Interviewer: The target is an acylphosphatase from Bacteroidota, with this sequence: MQQTVSIIISGKVQGVFFRQSTKEKALELGLTGKVSNLPDGTVHIVATGSPDALELLSAWCQQGPPKANVFSVTIEKLPLQVFEKFMIDRFK

The starting binder is a nanobody: QVQLQESGGGLVQAGGSLRLSCAASGFRNFPIGQGWYRQAPGKEREFVAWIRLLGRTKYADSVKGRFTISRDNAKNTVYLQMNSLKPEDTAVYYCARADANRRYTPAYWGQGTQVTVSS

Folding the sequences together gives this model.
Amino acid sequence: MQQTVSIIISGKVQGVFFRQSTKEKALELGLTGKVSNLPDGTVHIVATGSPDALELLSAWCQQGPPKANVFSVTIEKLPLQVFEKFMIDRFK
Amino acid sequence: QVQLQESGGGLVQAGGSLRLSCAASGFRNFPIGQGWYRQAPGKEREFVAWIRLLGRTKYADSVKGRFTISRDNAKNTVYLQMNSLKPEDTAVYYCARADANRRYTPAYWGQGTQVTVSS
Repeated sequence: MQQTVSIIISGKVQGVFFRQSTKEKALELGLTGKVSNLPDGTVHIVATGSPDALELLSAWCQQGPPKANVFSVTIEKLPLQVFEKFMIDRFK
Repeated sequence: QVQLQESGGGLVQAGGSLRLSCAASGFRNFPIGQGWYRQAPGKEREFVAWIRLLGRTKYADSVKGRFTISRDNAKNTVYLQMNSLKPEDTAVYYCARADANRRYTPAYWGQGTQVTVSS
């Protein structure tokens, strides 16, 4: 069974390799989706996969990469979205 | 210092209800899973109910349909609503919490709260 979740991470989370580390963790867990930096300084993940993998990714986000300082993690279930891979989504 | 603190135990007649609470303090992160185990005198500690990070639940067969686990993330508290209690539900009930580093294995335990169901 597949689910899609939105994860928003606040704190010292941009410029600390959060997006790259998220992609690596998601690939390890077999998840698809995307991760991006938002203008408000947060990191936003949309991930699709098994509930078990999504839970492990969500728990990892509470720590993040070594240089991050995570203040909060907000998780919301979304309608199922299909992705071909896990990508870093960069907006100009 | 991290702590799990159970409350809500007590003496109740058969057929009655109790609601247990497990307040977590000192944890920096929400758990990958939390739940309840129980231990009757002379028996091994047994699984009762579990709630996972994304809300999925699991119950021991002996309590399905009678017990409901729930969670209030704002209060960092997990509840066990126990209905239609039977004398065989008499036990010390322990709150348990898993750490993501330990793959859903309970890593932290409360001190326990006594539930006694009289006939």

Where do they meet?

Designer: Mainly along a target helix running from about P51 to Q63, and on the neighboring strands. Numbering is sequential along each chain, not by an antibody scheme. In the binder's CDR1 loop, F30 lies against target Q62, V73 and I75, and I32 against E55 and L56. In CDR2, R52 forms salt bridges with target D52 and E55, while binder L54 meets the target's own L54. All structures and binding effects here are computed, and none of these binders has been made or measured.

Interviewer: Does the first step, A100->L with R103->L in CDR3, weaken or strengthen binding?

Designer: It strengthens predicted binding. A100 only grazes target A59, whereas L100 rests against Q63. R103 has no steady partner, whereas L103 settles on target D52 and L56. The leucines probably bury more of the helix, though this step cannot divide the credit. Both enter the working design.

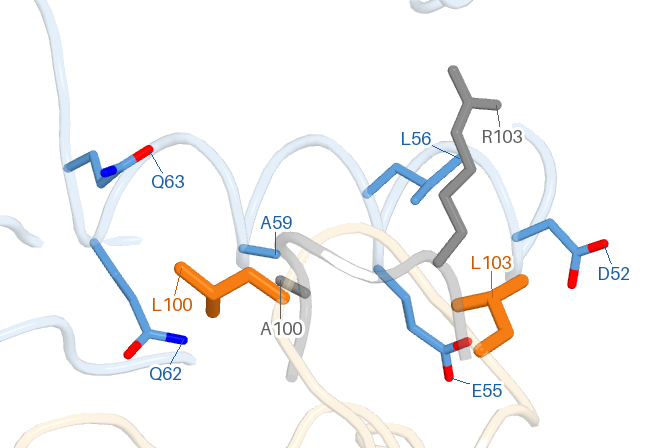
A100->L and R103->L near target D52, L56, A59 and Q63, with old side chains gray, new ones orange and target residues blue. Dashes in these pictures mark polar contacts in a single prediction; the text goes by what most predictions agree on, which may be fewer bonds.

Interviewer: Could N29->F in CDR1 boost affinity?

Designer: Yes, a boost is predicted, and the mutation carries forward. The contacts don't explain it: N29 sits against target Q62, and the phenylalanine only brushes that residue.

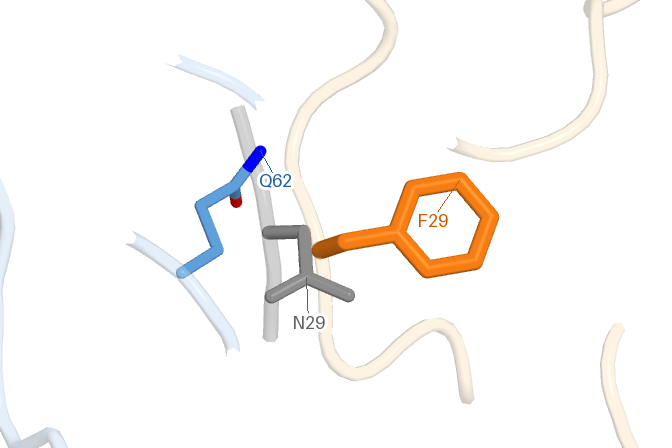
N29->F beside target Q62.

Interviewer: What is the expected outcome of L103->D?

Designer: Probably diminished binding, so the leucine stays. Aspartate gives up the contacts with target D52 and L56, and binder F30 loses V73 and I75, although binder R56 gains a salt bridge to E55. A short, negative side chain seems a poor match for a leucine and another aspartate.

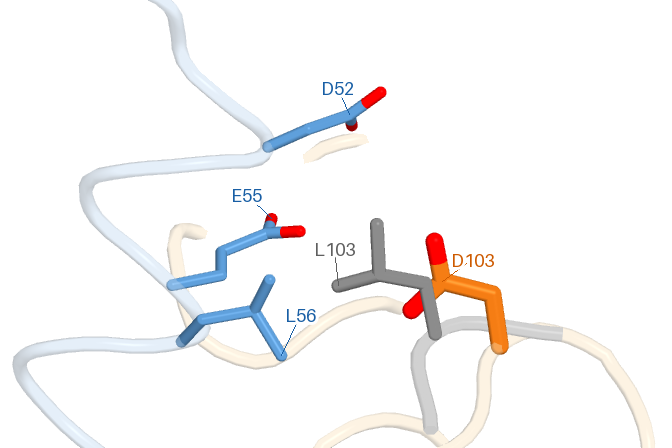
L103->D near target D52, E55 and L56.

Interviewer: Should a binder with L54->D and L103->N bind worse than the working design?

Designer: Yes, far worse by prediction, and neither is kept. Binder L54 normally touches target V5, E55 and K77, and L103 covers D52 and L56. The variant has no reliable placement on the target. Losing two hydrophobic side chains is a plausible cause, but their shares can't be separated.

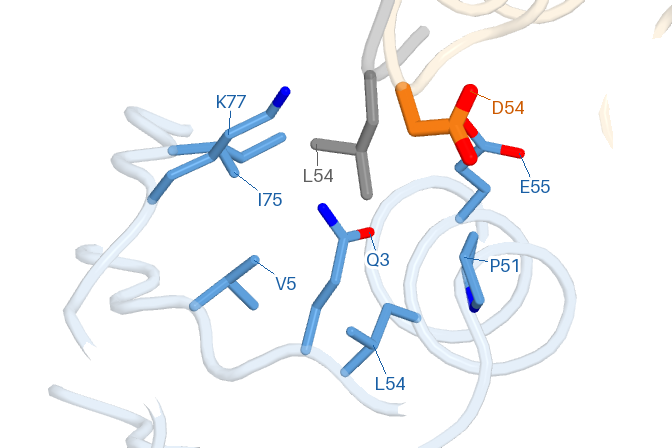
L54->D laid onto the earlier pose, near target V5, L54, E55 and K77.

Interviewer: In which direction do L54->M and L103->M push binding?

Designer: Sharply downward in the model, so both leucines remain. M103 still reaches target D52 and L56. M54 meets target L54 and E55 but loses V5 and K77, including the backbone hydrogen bond to K77, and binder F30 loses its packing too. Hydrophobicity alone appears insufficient, perhaps because flexible methionine fits less snugly than branched leucine.

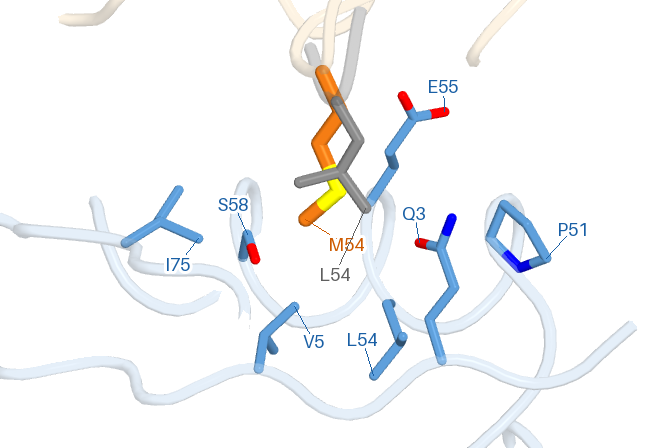
L54->M among target V5, P51, L54 and E55.

Interviewer: Does N101->L in CDR3 improve binding, or is it a liability?

Designer: It's a predicted liability and is dropped. N101 only skims target L56, while leucine lies against A59 and W60. The contacts don't account for the loss, which shows that added contact need not mean a better design.

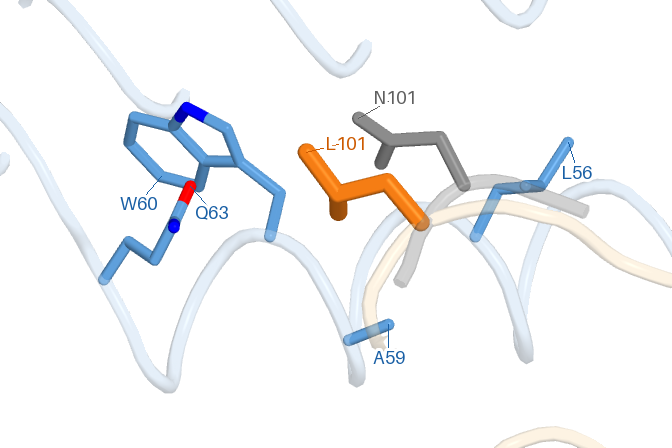
N101->L near target L56, A59 and W60.

Interviewer: Do L54->F and L103->P together weaken or strengthen binding?

Designer: Neither; predicted binding is steady, and the working design stands. F54 trades target K77 for L54, S58 and I75. P103 keeps target L56 but loses D52, and binder F30 loses its packing. Gains and losses may cancel.

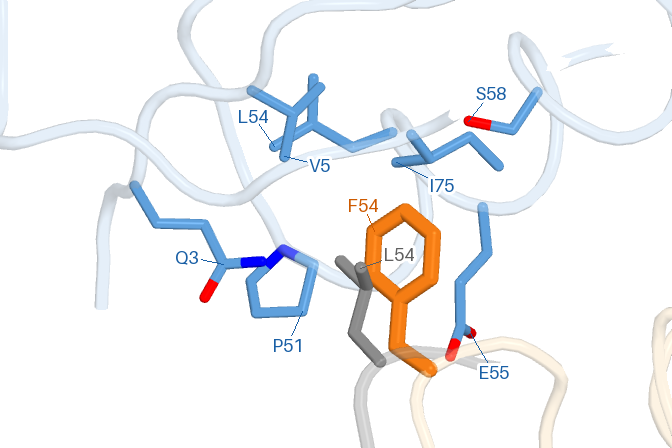
L54->F among target V5, L54, E55, S58 and I75.

Interviewer: Could restoring the starting arginine, L103->R, boost affinity?

Designer: No, it is expected to reduce it, so L103 stays. Arginine touches target L56 but forms no salt bridge with D52, and binder F30 again loses its packing. This isolates part of the first step and suggests that leucine at 103 contributes in its own right.

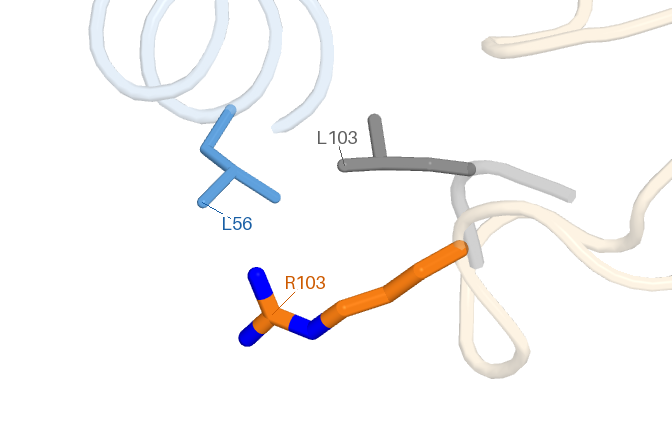
L103->R beside target L56, with the old binder laid onto the new pose.

Interviewer: What should we expect from F30->V with L54->F?

Designer: Probably unchanged binding in the model, so the pair is not adopted. V30 keeps the backbone hydrogen bond to target Q62 but lacks the ring's contacts with Q62, V73 and I75. F54 gains target L54, S58 and I75 while losing V5 and K77. A level result could mean two neutral mutations or two opposing ones.

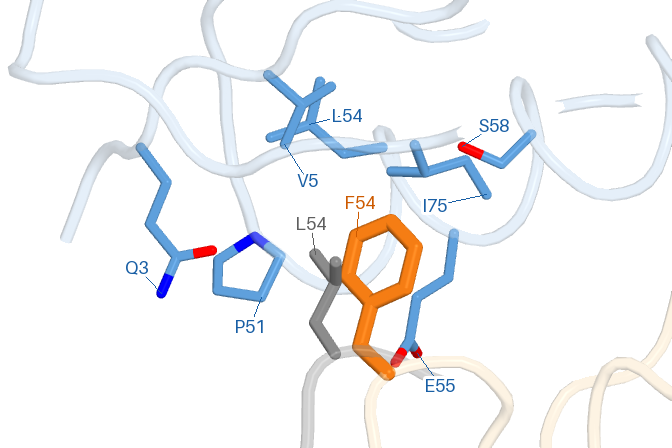
L54->F near target L54, E55, S58 and I75.

Interviewer: Should the L54->G variant bind worse than the working design?

Designer: Yes, it is predicted to bind far worse, and it is set aside. Glycine removes the side chain that meets target V5, E55 and K77, and no dependable pose emerges. Since this is a single mutation, it points to binder L54 as an anchor, although glycine may also loosen the loop.

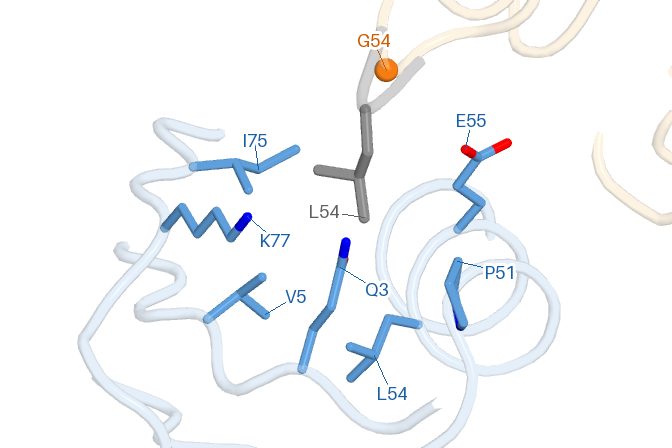
L54->G near target V5, L54, E55 and K77.

Interviewer: Which way does L54->H push binding?

Designer: Steeply downward, the prediction says, so leucine is retained. Again the binder can't be placed with confidence, leaving no new contacts to read. Histidine supplies bulk, but its polar ring probably suits the hydrophobic patch around target V5 poorly.

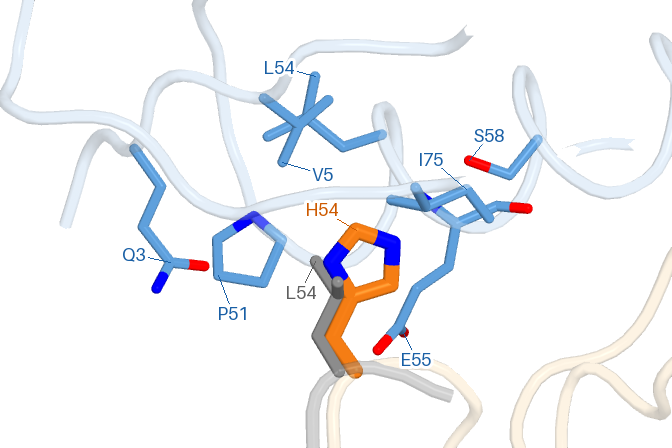
L54->H laid onto the earlier pose, near target V5, L54, I75 and K77.

Interviewer: Is F30->V on its own an improvement or a liability?

Designer: It improves predicted binding and joins the working design. V30 gives up target V73 and I75 and only grazes Q62, but binder F29 now lies against V70, S72 and V73. The smaller residue seems to let its neighbor reach the strand. This also suggests that L54->F cancels the benefit when the two are paired.

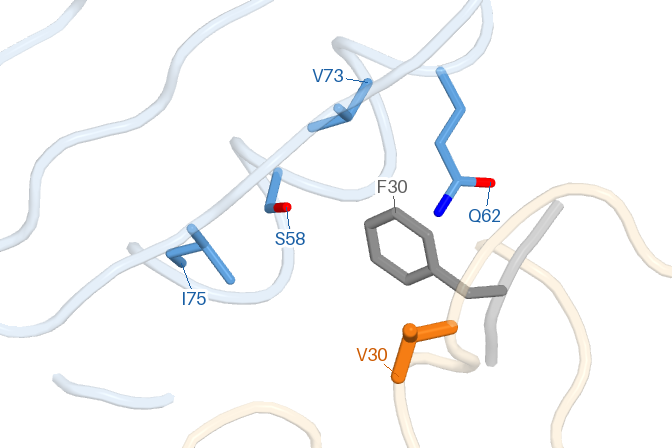
F30->V near target S58, Q62, V73 and I75.

Interviewer: Does I32->L with L54->F weaken or strengthen binding?

Designer: It greatly weakens modelled binding, and neither carries forward. L32 keeps target E55 and L56 and adds A59. F54 gains target S58 but loses V5, P51 and K77, while binder F29 comes away from S72 and V73. The altered shapes may disturb the fit of both loops, though I can't assign the whole loss to either.

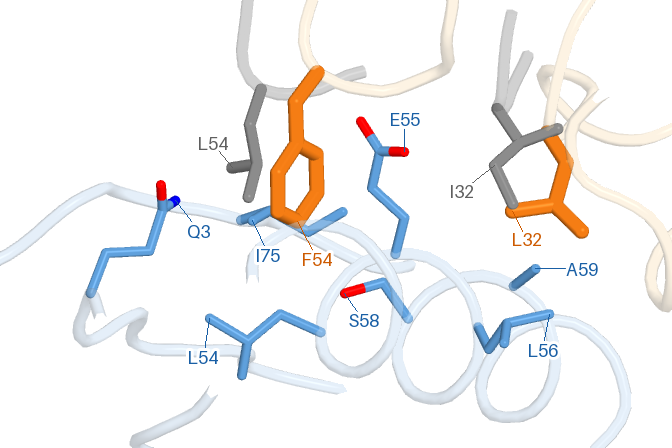
I32->L and L54->F near target L54, E55, L56, A59 and I75.

Interviewer: Could N101->G boost affinity?

Designer: No, it is expected to stay level, so N101 remains. Both residues make only glancing contact with target L56 and A59, which suggests that the asparagine side chain contributes little.

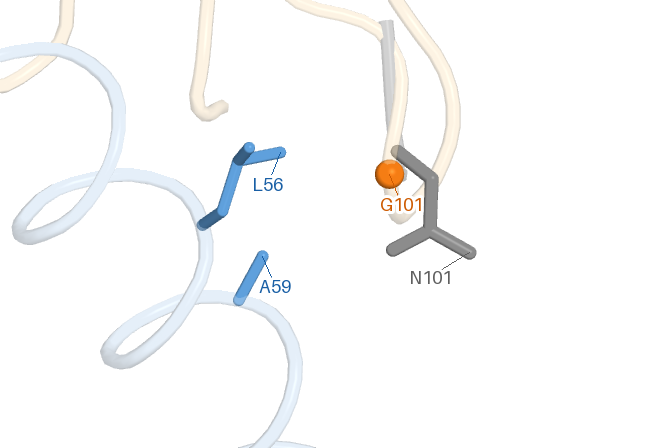
N101->G beside target L56 and A59.

Interviewer: What is the expected outcome of I32->R?

Designer: Much diminished binding is predicted, so isoleucine stays. Arginine leaves target E55 and L56 and hydrogen-bonds to Q62. The pose shifts, and binder F29 loses Q62, V70 and S72 as V30 moves against the target. A long, charged side chain probably cannot fit where isoleucine meets the helix.

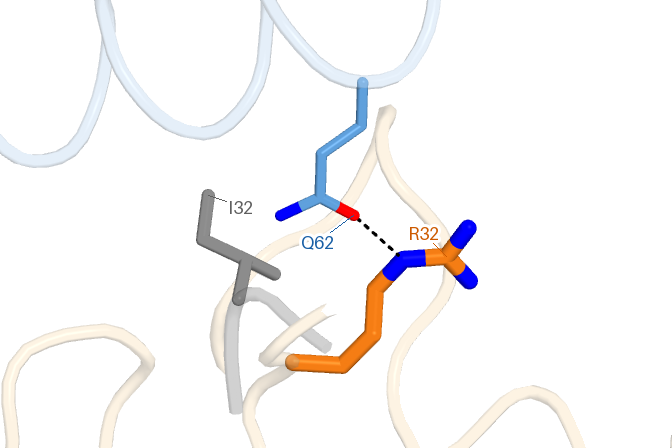
I32->R beside target Q62, with the old binder laid onto the new pose.

Interviewer: Should L103->K bind worse than the working design?

Designer: Yes, worse in the prediction, and it is not kept. Lysine holds target L56 but loses D52, and binder L54 slips off V5 and K77. Charges of both signs now fare worse at 103, so the spot seems to prefer nonpolar contact despite the nearby acid.

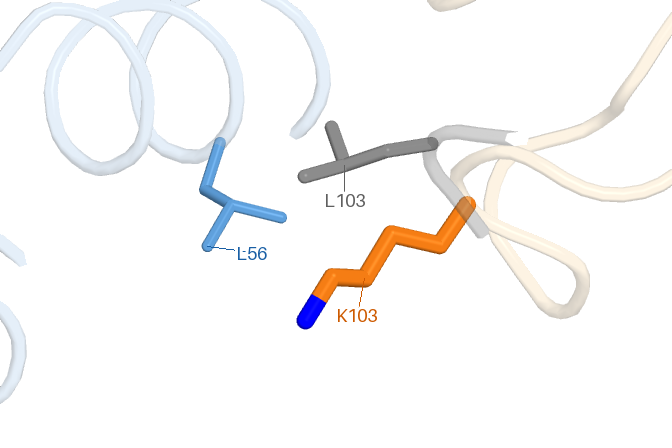
L103->K beside target L56, with the old binder laid onto the new pose.

Interviewer: In which direction does L100->V push binding?

Designer: Nowhere; computed binding stays put, and L100 remains. Leucine rests on target A59, Q62 and Q63, while the shorter valine just brushes A59 and Q62. Close packing here appears dispensable.

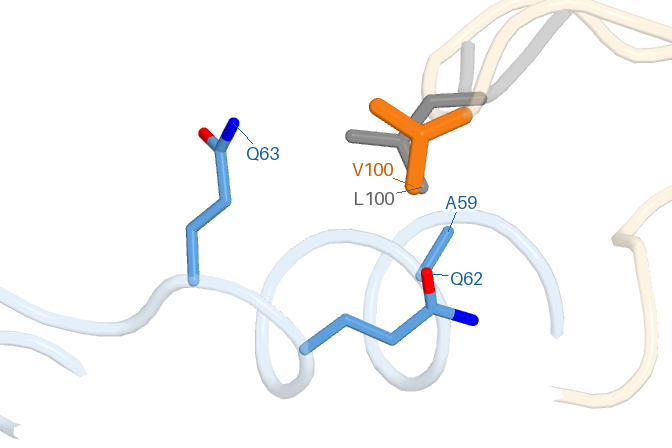
L100->V near target A59, Q62 and Q63.

Interviewer: Which design ranks best overall?

Designer: The one carrying N29->F, F30->V, A100->L and R103->L: QVQLQESGGGLVQAGGSLRLSCAASGFRFVPIGQGWYRQAPGKEREFVAWIRLLGRTKYADSVKGRFTISRDNAKNTVYLQMNSLKPEDTAVYYCARADLNRLYTPAYWGQGTQVTVSS

It is predicted to bind far better than the start, with moderate confidence in the modelled interface.

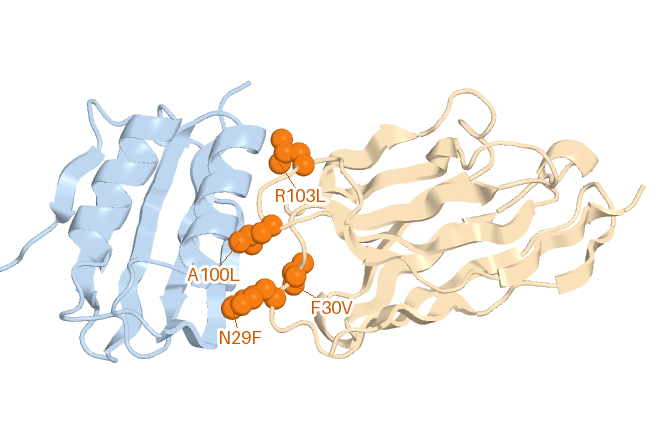
The whole final complex, with the target pale blue, the binder pale orange and side chains that differ from the start as orange spheres.

Interviewer: So what does this target want from a binder?

Designer: The predictions favor well-fitted hydrophobic side chains along the helix and adjoining strands. The clearest case is leucine at binder 54, which sits among target V5, P51, L54 and I75 and makes backbone hydrogen bonds to E55 and K77. They also favor isoleucine at 32 against target E55 and L56, and leucine at 103 against D52 and L56. Phenylalanine at 29 with a small valine beside it covers the target strand from V70 to V73.

Binder R52 supplies salt bridges to target D52 and E55, L53 touches E55 and I75, and R28 hydrogen-bonds to the backbone of V70 and F71, though no mutation probes these three. Binder positions 100 and 101 tolerate smaller residues.

The predictions argue against arginine at 32, charge at 103, glycine or polar residues at 54, and leucine at 101. Even hydrophobic swaps that include position 54 at best break even, so shape appears to matter along with chemistry.